A tyrosine is the only aromatic residue in the site considered here, a mostly helical surface of leucines, alanines and scattered polar side chains. The target is a VapC family toxin from a type II toxin-antitoxin system of Plasticicumulans sp., and the binder is a helical minibinder of 64 residues.

Target sequence: MIVVDAGALAAVLFLEAGYEPTLARIGEAPLCAPTLLPYELTNIRIVKERRQPSLAAALALQFDAFLRLDIDYVTPFQPEVAALARRYAVTAYDAAYLWLALTRSLPLVTIDSRLHTAWQQATAPHPS

Starting binder sequence: MSEKEKKIRKIFEKAAEEILDRYGKKDPRLLRFLFKGDPEEAYEDLMEIVDRLVEEALKEEEEE

The predicted pose of the binder on its target:
Amino acid sequence: MIVVDAGALAAVLFLEAGYEPTLARIGEAPLCAPTLLPYELTNIRIVKERRQPSLAAALALQFDAFLRLDIDYVTPFQPEVAALARRYAVTAYDAAYLWLALTRSLPLVTIDSRLHTAWQQATAPHPS
Amino acid sequence: MSEKEKKIRKIFEKAAEEILDRYGKKDPRLLRFLFKGDPEEAYEDLMEIVDRLVEEALKEEEEE
């Protein structure tokens, strides 16, 4: 099981340029995400549709397929999300994903460089 | 089926065919993000989505 963020999922779902590495990282793993994810995907679809109205039908089909995916949604615990956001200087939205990955000890798949860096810092191995 | 419904359905059906073609040519592993079932049934699953989206589009036009 992996935690996937909205940017990574959108890249694969909507066939964004450069999706191939993200698809390889996801593989066939079951997906986990904070309850925030559907709102972010909704916004991404709407922005794409406004920029290219001719894609509206295709985006609607791809989005409906997303709604049918078996994603394990978890409600983030806000006090800990706030602490992570402050510690790693990321948004609360990014910290929700970080929180879930840390809490469940799951890999985090993201294309956001700040969230990826925060994940690496939070999980960095130490010399023993 | 009304002429209005036929026109709307054709738009979504054409989009669905284009999506299947793009996913199949790029990487079959992408099909997991379109369909829950067997890849051989991918067209049927996508047509269920088309049916629902046509219904939603007709409802929106009635509200105008």

All structures and changes in binding are computational predictions, with no laboratory measurement behind them.

In the starting design, binder helix 1 runs from target Ala57 past Gln62 to Leu15 and the tyrosine, Tyr19. Helix 2 covers a hydrophobic patch around target Val12 and Leu23, and helix 3 lies along target Leu61, Asp64 and Arg68. Each variant is made from the best design so far, called the incumbent, and replacements always refer to binder positions.

## Variant 1: K25G, F33L, L53G

Introduced into the starting design, K25G, F33L and L53G produce a loss in predicted binding. Binder Phe33 originally sits among target Leu9, Val12, Leu23 and Ile26, binder Leu53 rests on target Ala60 and Leu61, and binder Lys25 has no stable partner. The variant cannot be placed reliably on the target. A smaller side chain may underfill the patch and glycines may destabilize the helices, but these effects cannot be separated. The starting design is retained.

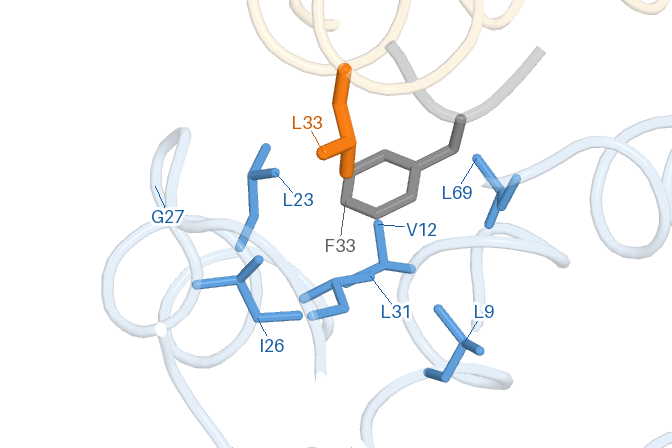
F33L, overlaid on the starting pose near target Leu9, Val12, Leu23 and Ile26, with the old side chain gray, the new one orange and target residues blue. In every panel, a dashed line is a polar contact in that particular model; some don't hold up in repeat predictions, and the text doesn't count them.

## Variant 2: R22V, L34F, K36V

Together, R22V, L34F and K36V leave the modelled binder about as sticky toward the target as before. Binder Val22 keeps the arginine's contact with target Leu15. Binder Phe34 lies against target Gln62 and Ala65, where leucine only grazes the alanine, while binder Val36 gives up the lysine's salt bridge to target Asp70. These changes may cancel, or each may matter little. None is carried forward.

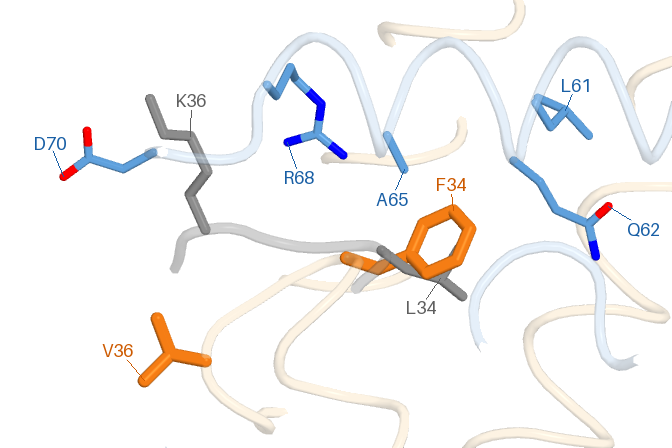
L34F and K36V, with target Gln62, Ala65 and Asp70.

## Variant 3: L30I

With L30I, predicted binding gets far better. Binder Leu30 contacts target Leu15, Tyr19 and Leu23, whereas isoleucine settles against target Val12 and Tyr19. Its neighbors adjust: binder Phe33 reaches target Leu31, binder Leu34 reaches target Leu13, and binder Asp27 moves from target Leu23 to Tyr19. Binder Arg32 loses its hold on target Gly27 and Glu28.

Leucine and isoleucine are isomers, so the gain probably reflects shape, with branching nearer the backbone seating helix 2 more snugly. This variant becomes the incumbent.

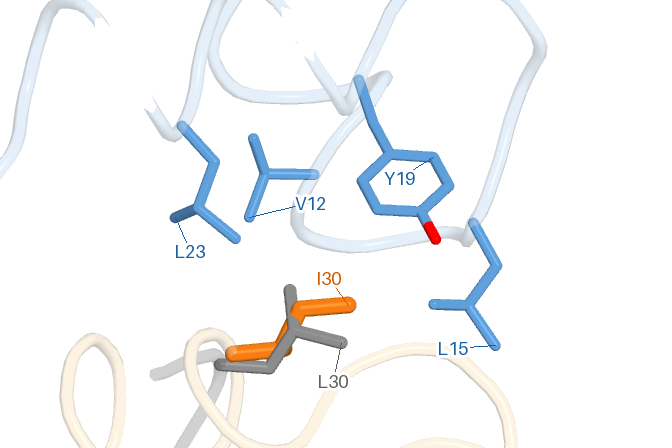
L30I, with target Val12, Leu15, Tyr19 and Leu23.

## Variant 4: V50A

The V50A variant is predicted to engage the target less strongly than the incumbent does. Both valine and alanine only brush target Leu61, so direct contacts do not explain the loss. Valine may instead support the packing of the binder's own helices, and it is retained.

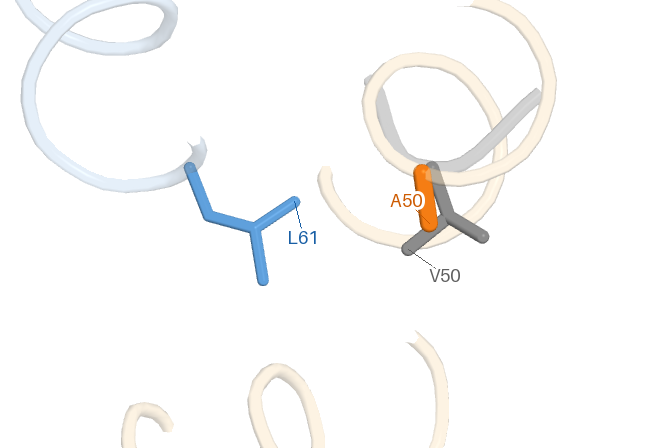
V50A, with target Leu61.

## Variant 5: K26E, D27E, I30L

K26E, D27E and I30L render the binder far less potent in computed binding. Binder Lys26 lies across target Leu15 and Tyr19, but glutamate there scarcely reaches the tyrosine. Binder Glu27 keeps target Tyr19 and adds Leu23. Binder Leu30 keeps target Val12 but exchanges Tyr19 for Leu15 and Leu23. Reversing the favorable L30I probably contributes, although the glutamates may share the cost. The incumbent stands.

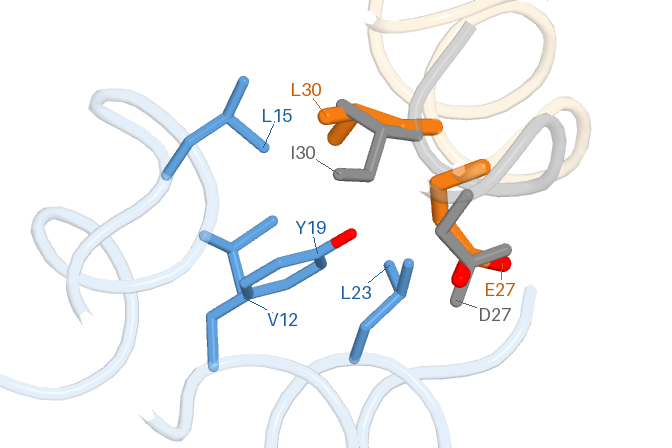
I30L and D27E, with target Val12, Leu15, Tyr19 and Leu23.

## Variant 6: I49R

Introduced into the incumbent, I49R produces a loss in predicted binding. Binder Ile49 touches target Leu61, Asp64, Ala65 and Arg68. Arginine forms a salt bridge with target Asp64, but it leaves Leu61 and brings positive charge close to Arg68, which also loses its salt bridge with binder Glu48. Repulsion plausibly outweighs the new ion pair, and the replacement is discarded.

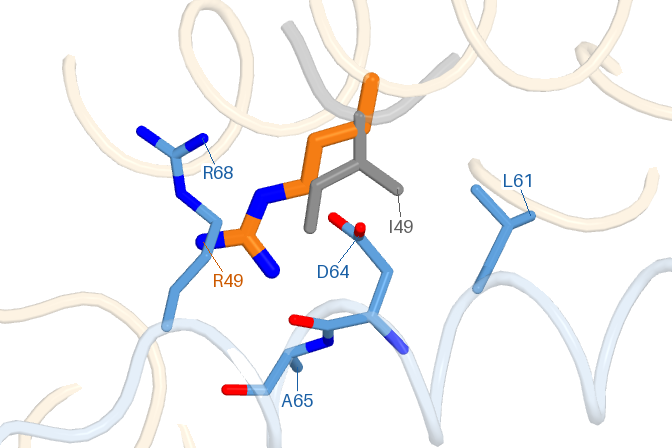
I49R, with target Leu61, Asp64, Ala65 and Arg68.

## Variant 7: D45I

D45I makes the modelled binder stickier toward the target. In the incumbent, binder Asp45 forms a salt bridge with target Arg68. Isoleucine instead rests against that side chain, while binder Ile49 loses contact with target Ala65. Arginine has an aliphatic stem as well as a charged tip, and covering it may be worth more than an ion pair that competes with water. D45I joins L30I in the incumbent.

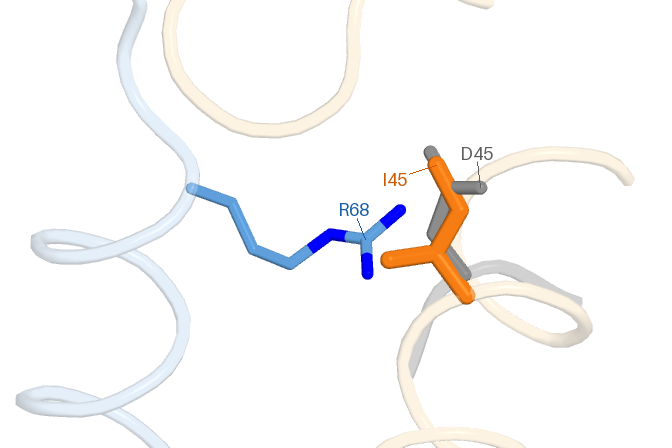
D45I, with target Arg68.

## Variant 8: V50K

With V50K, predicted binding gets worse. Lysine, like valine, only skims target Leu61. Elsewhere, binder Lys36 pairs with target Asp70 and binder Ile49 regains target Ala65, but binder Ile30 loses target Val12. As with V50A, the effect seems indirect, perhaps through disturbed packing inside the binder. Valine stays.

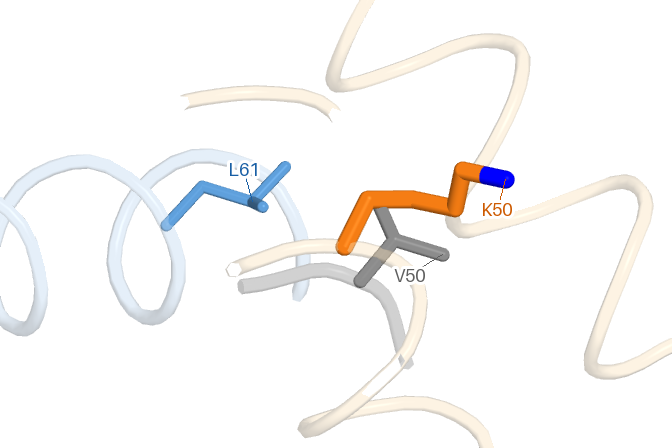
V50K, with target Leu61.

## Variant 9: R22E

The R22E variant is expected to engage the target about as strongly as the incumbent does. Binder Arg22 leans on target Leu15, and glutamate makes only glancing contact with it. Tolerance of a charge reversal suggests that this position contributes little. The replacement is not adopted at this step.

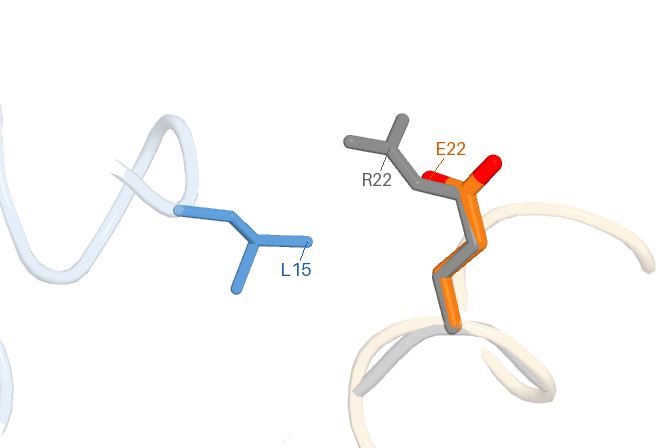
R22E, with target Leu15.

## Variant 10: I19Y, I49Y, V50W

I19Y, I49Y and V50W render the binder far less potent in predicted binding. In the incumbent, binder Ile19 fits against target Ala58, Leu61 and Gln62, binder Ile49 meets target Leu61, Asp64 and Arg68, and binder Val50 lies just within reach of target Leu61. No dependable arrangement of the complex emerges for the variant. Three aromatic side chains may overcrowd this region, although none can be blamed individually. All are discarded.

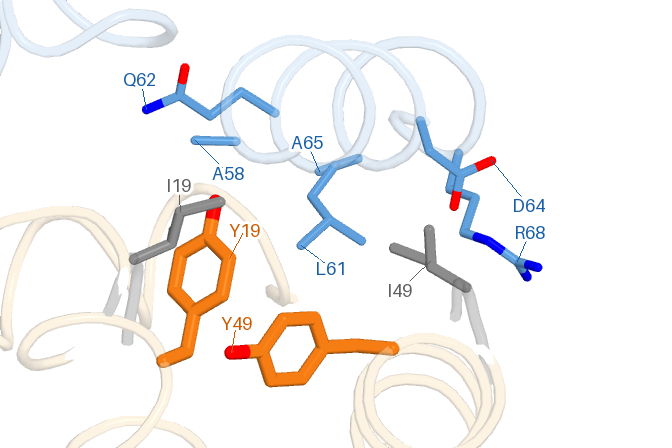
I19Y and I49Y, with target Ala58, Leu61, Gln62, Asp64 and Arg68.

## Variant 11: I30L, I45D, L53G

Introduced together, I30L, I45D and L53G produce a large loss in computed binding. Binder Leu30 shifts from target Val12 toward Leu15 and Leu23, binder Asp45 hardly meets target Arg68, and binder Gly53 gives up target Ala60 and Leu61. On helix 1, binder Tyr23 loses its hydrogen bond to target Gln62, and binder Lys26 leaves target Leu15 and Tyr19. Because both earlier gains are undone at once, the glycine's own cost is unknown. The incumbent is kept.

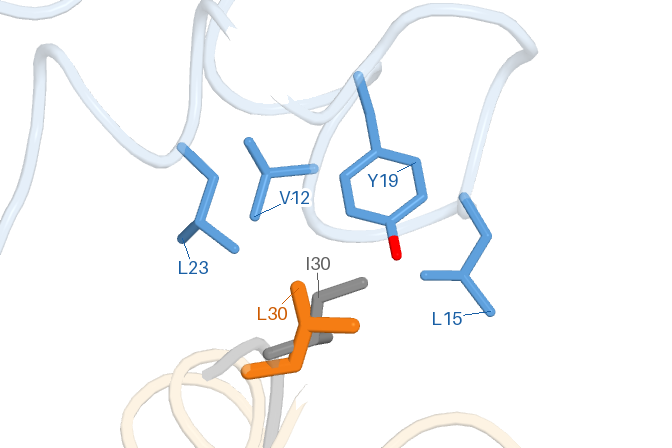
I30L, with target Val12, Leu15, Tyr19 and Leu23.

## Variant 12: I11T, I30L, I49M

I11T, I30L and I49M make the modelled binder less sticky toward the target. Binder position 11 remains in marginal contact with target Ala57, and binder Met49 keeps the isoleucine's partners while adding target Ala65. Binder Leu30 again loses target Val12, and other losses include the contact between binder Lys26 and target Leu15. I30L is the likeliest cause given variant 3, but it is not isolated here. Nothing is carried forward.

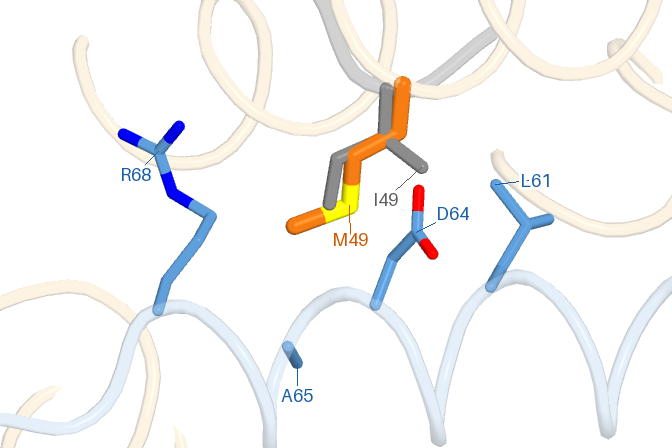
I49M, with target Leu61, Asp64, Ala65 and Arg68.

## Variant 13: K26L

With K26L, predicted binding gets worse. Both side chains lie against target Leu15 and Tyr19, so the contacts offer no explanation. Lysine may suit a partly exposed position because its flexible stem can cover these residues while its charge stays in water. It is retained.

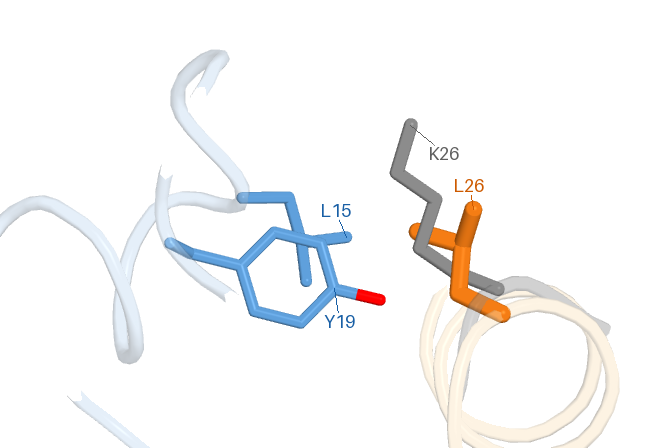
K26L, with target Leu15 and Tyr19.

## Variant 14: I45V

The I45V variant is predicted to engage the target about as strongly as the incumbent does. Valine preserves the contact with target Arg68, suggesting that a smaller branched hydrophobic side chain is sufficient. The incumbent keeps isoleucine.

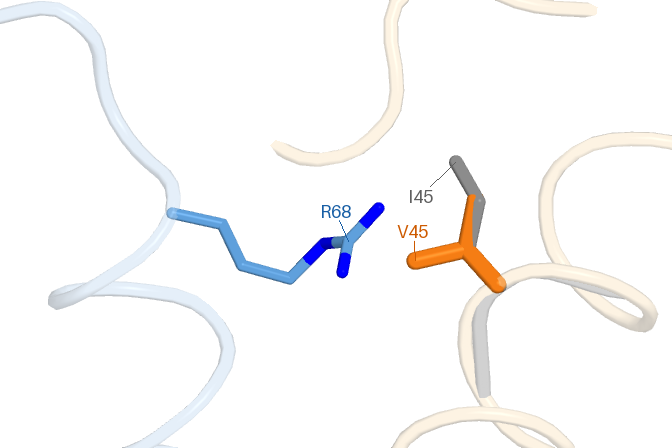
I45V, with target Arg68.

## Variant 15: I19L, R22E, I49L

I19L, R22E and I49L render the binder more potent in predicted binding. Binder Leu19 retains target Ala58, Leu61 and Gln62, and binder Glu22 retains target Leu15. Binder Leu49 keeps target Asp64 and Arg68 but loses Leu61, and the salt bridge from binder Glu48 to target Arg68 disappears.

These contacts do not account for the gain. R22E alone is neutral, which hints at a better fit by one or both leucines, but neither is tested separately. All three replacements enter the incumbent.

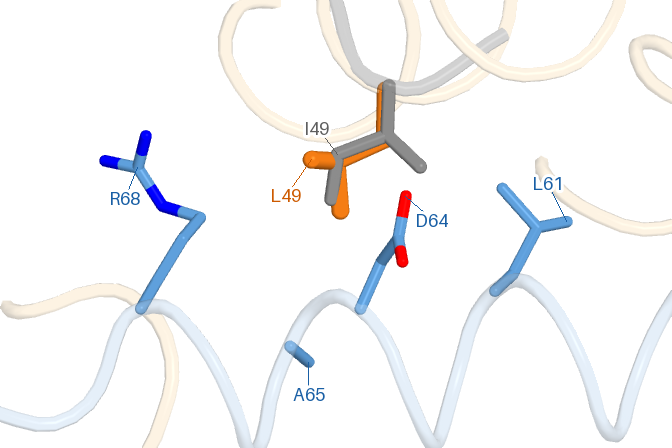
I49L, with target Leu61, Asp64, Ala65 and Arg68.

## Variant 16: Y23M

Introduced into the incumbent, Y23M produces a loss in predicted binding. Binder Tyr23 rests on target Leu15 and forms hydrogen bonds with target Gln62 and the backbone of Leu13. Methionine keeps only the nonpolar contact. Binder Ile30 also slips from target Val12 to Leu15, while binder Asp27 gains a hydrogen bond to target Tyr19. The binder's tyrosine probably anchors helix 1 through its hydroxyl, and it is retained.

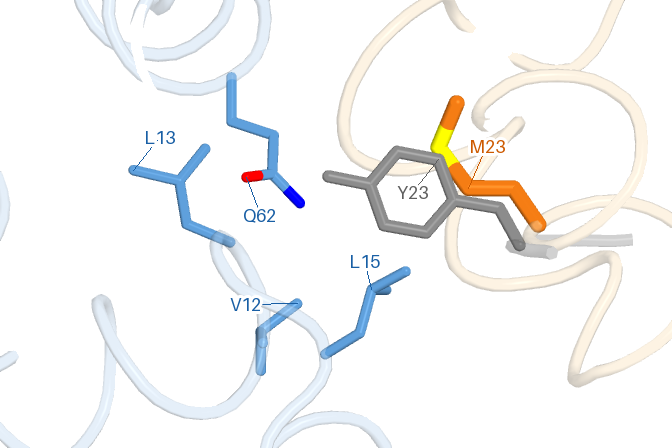
Y23M, with target Val12, Leu13, Leu15 and Gln62.

## Final design and target preferences

The best design is variant 15, which carries I19L, R22E, L30I, D45I and I49L. Its interface is modelled with confidence, and its predicted binding is far better than that of the starting design.

Final binder sequence: MSEKEKKIRKIFEKAAEELLDEYGKKDPRILRFLFKGDPEEAYEILMELVDRLVEEALKEEEEE

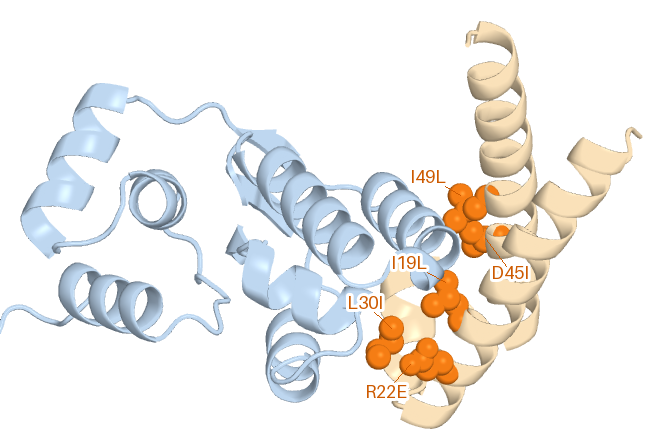
The final complex, with the target pale blue, the binder pale orange and side chains that differ from the start shown as orange spheres.

The predictions most clearly favor isoleucine at binder position 30, against target Val12 and Tyr19. Nearby, they favor binder Tyr23, for its hydrogen bonds to target Leu13 and Gln62, and binder Lys26 across target Leu15 and Tyr19. Binder Phe33 fills the hydrophobic patch and binder Leu53 covers target Ala60 and Leu61, although neither is varied alone.

Against target Arg68, the predictions favor isoleucine or valine at binder position 45 over a salt-bridging aspartate. Binder positions 19 and 49 suit medium aliphatic side chains, with leucines in the best combination tried. Position 50 favors valine despite minimal target contact, and position 22 tolerates either charge.

On the binder, the predictions disfavor leucine at 26 or 30, methionine at 23, arginine at 49, and alanine or lysine at 50. Combinations that put glycine into the helices or crowd aromatic side chains around target Leu61 also fare poorly. Overall, they favor closely fitting nonpolar side chains and a hydrogen-bonded tyrosine over additional salt bridges.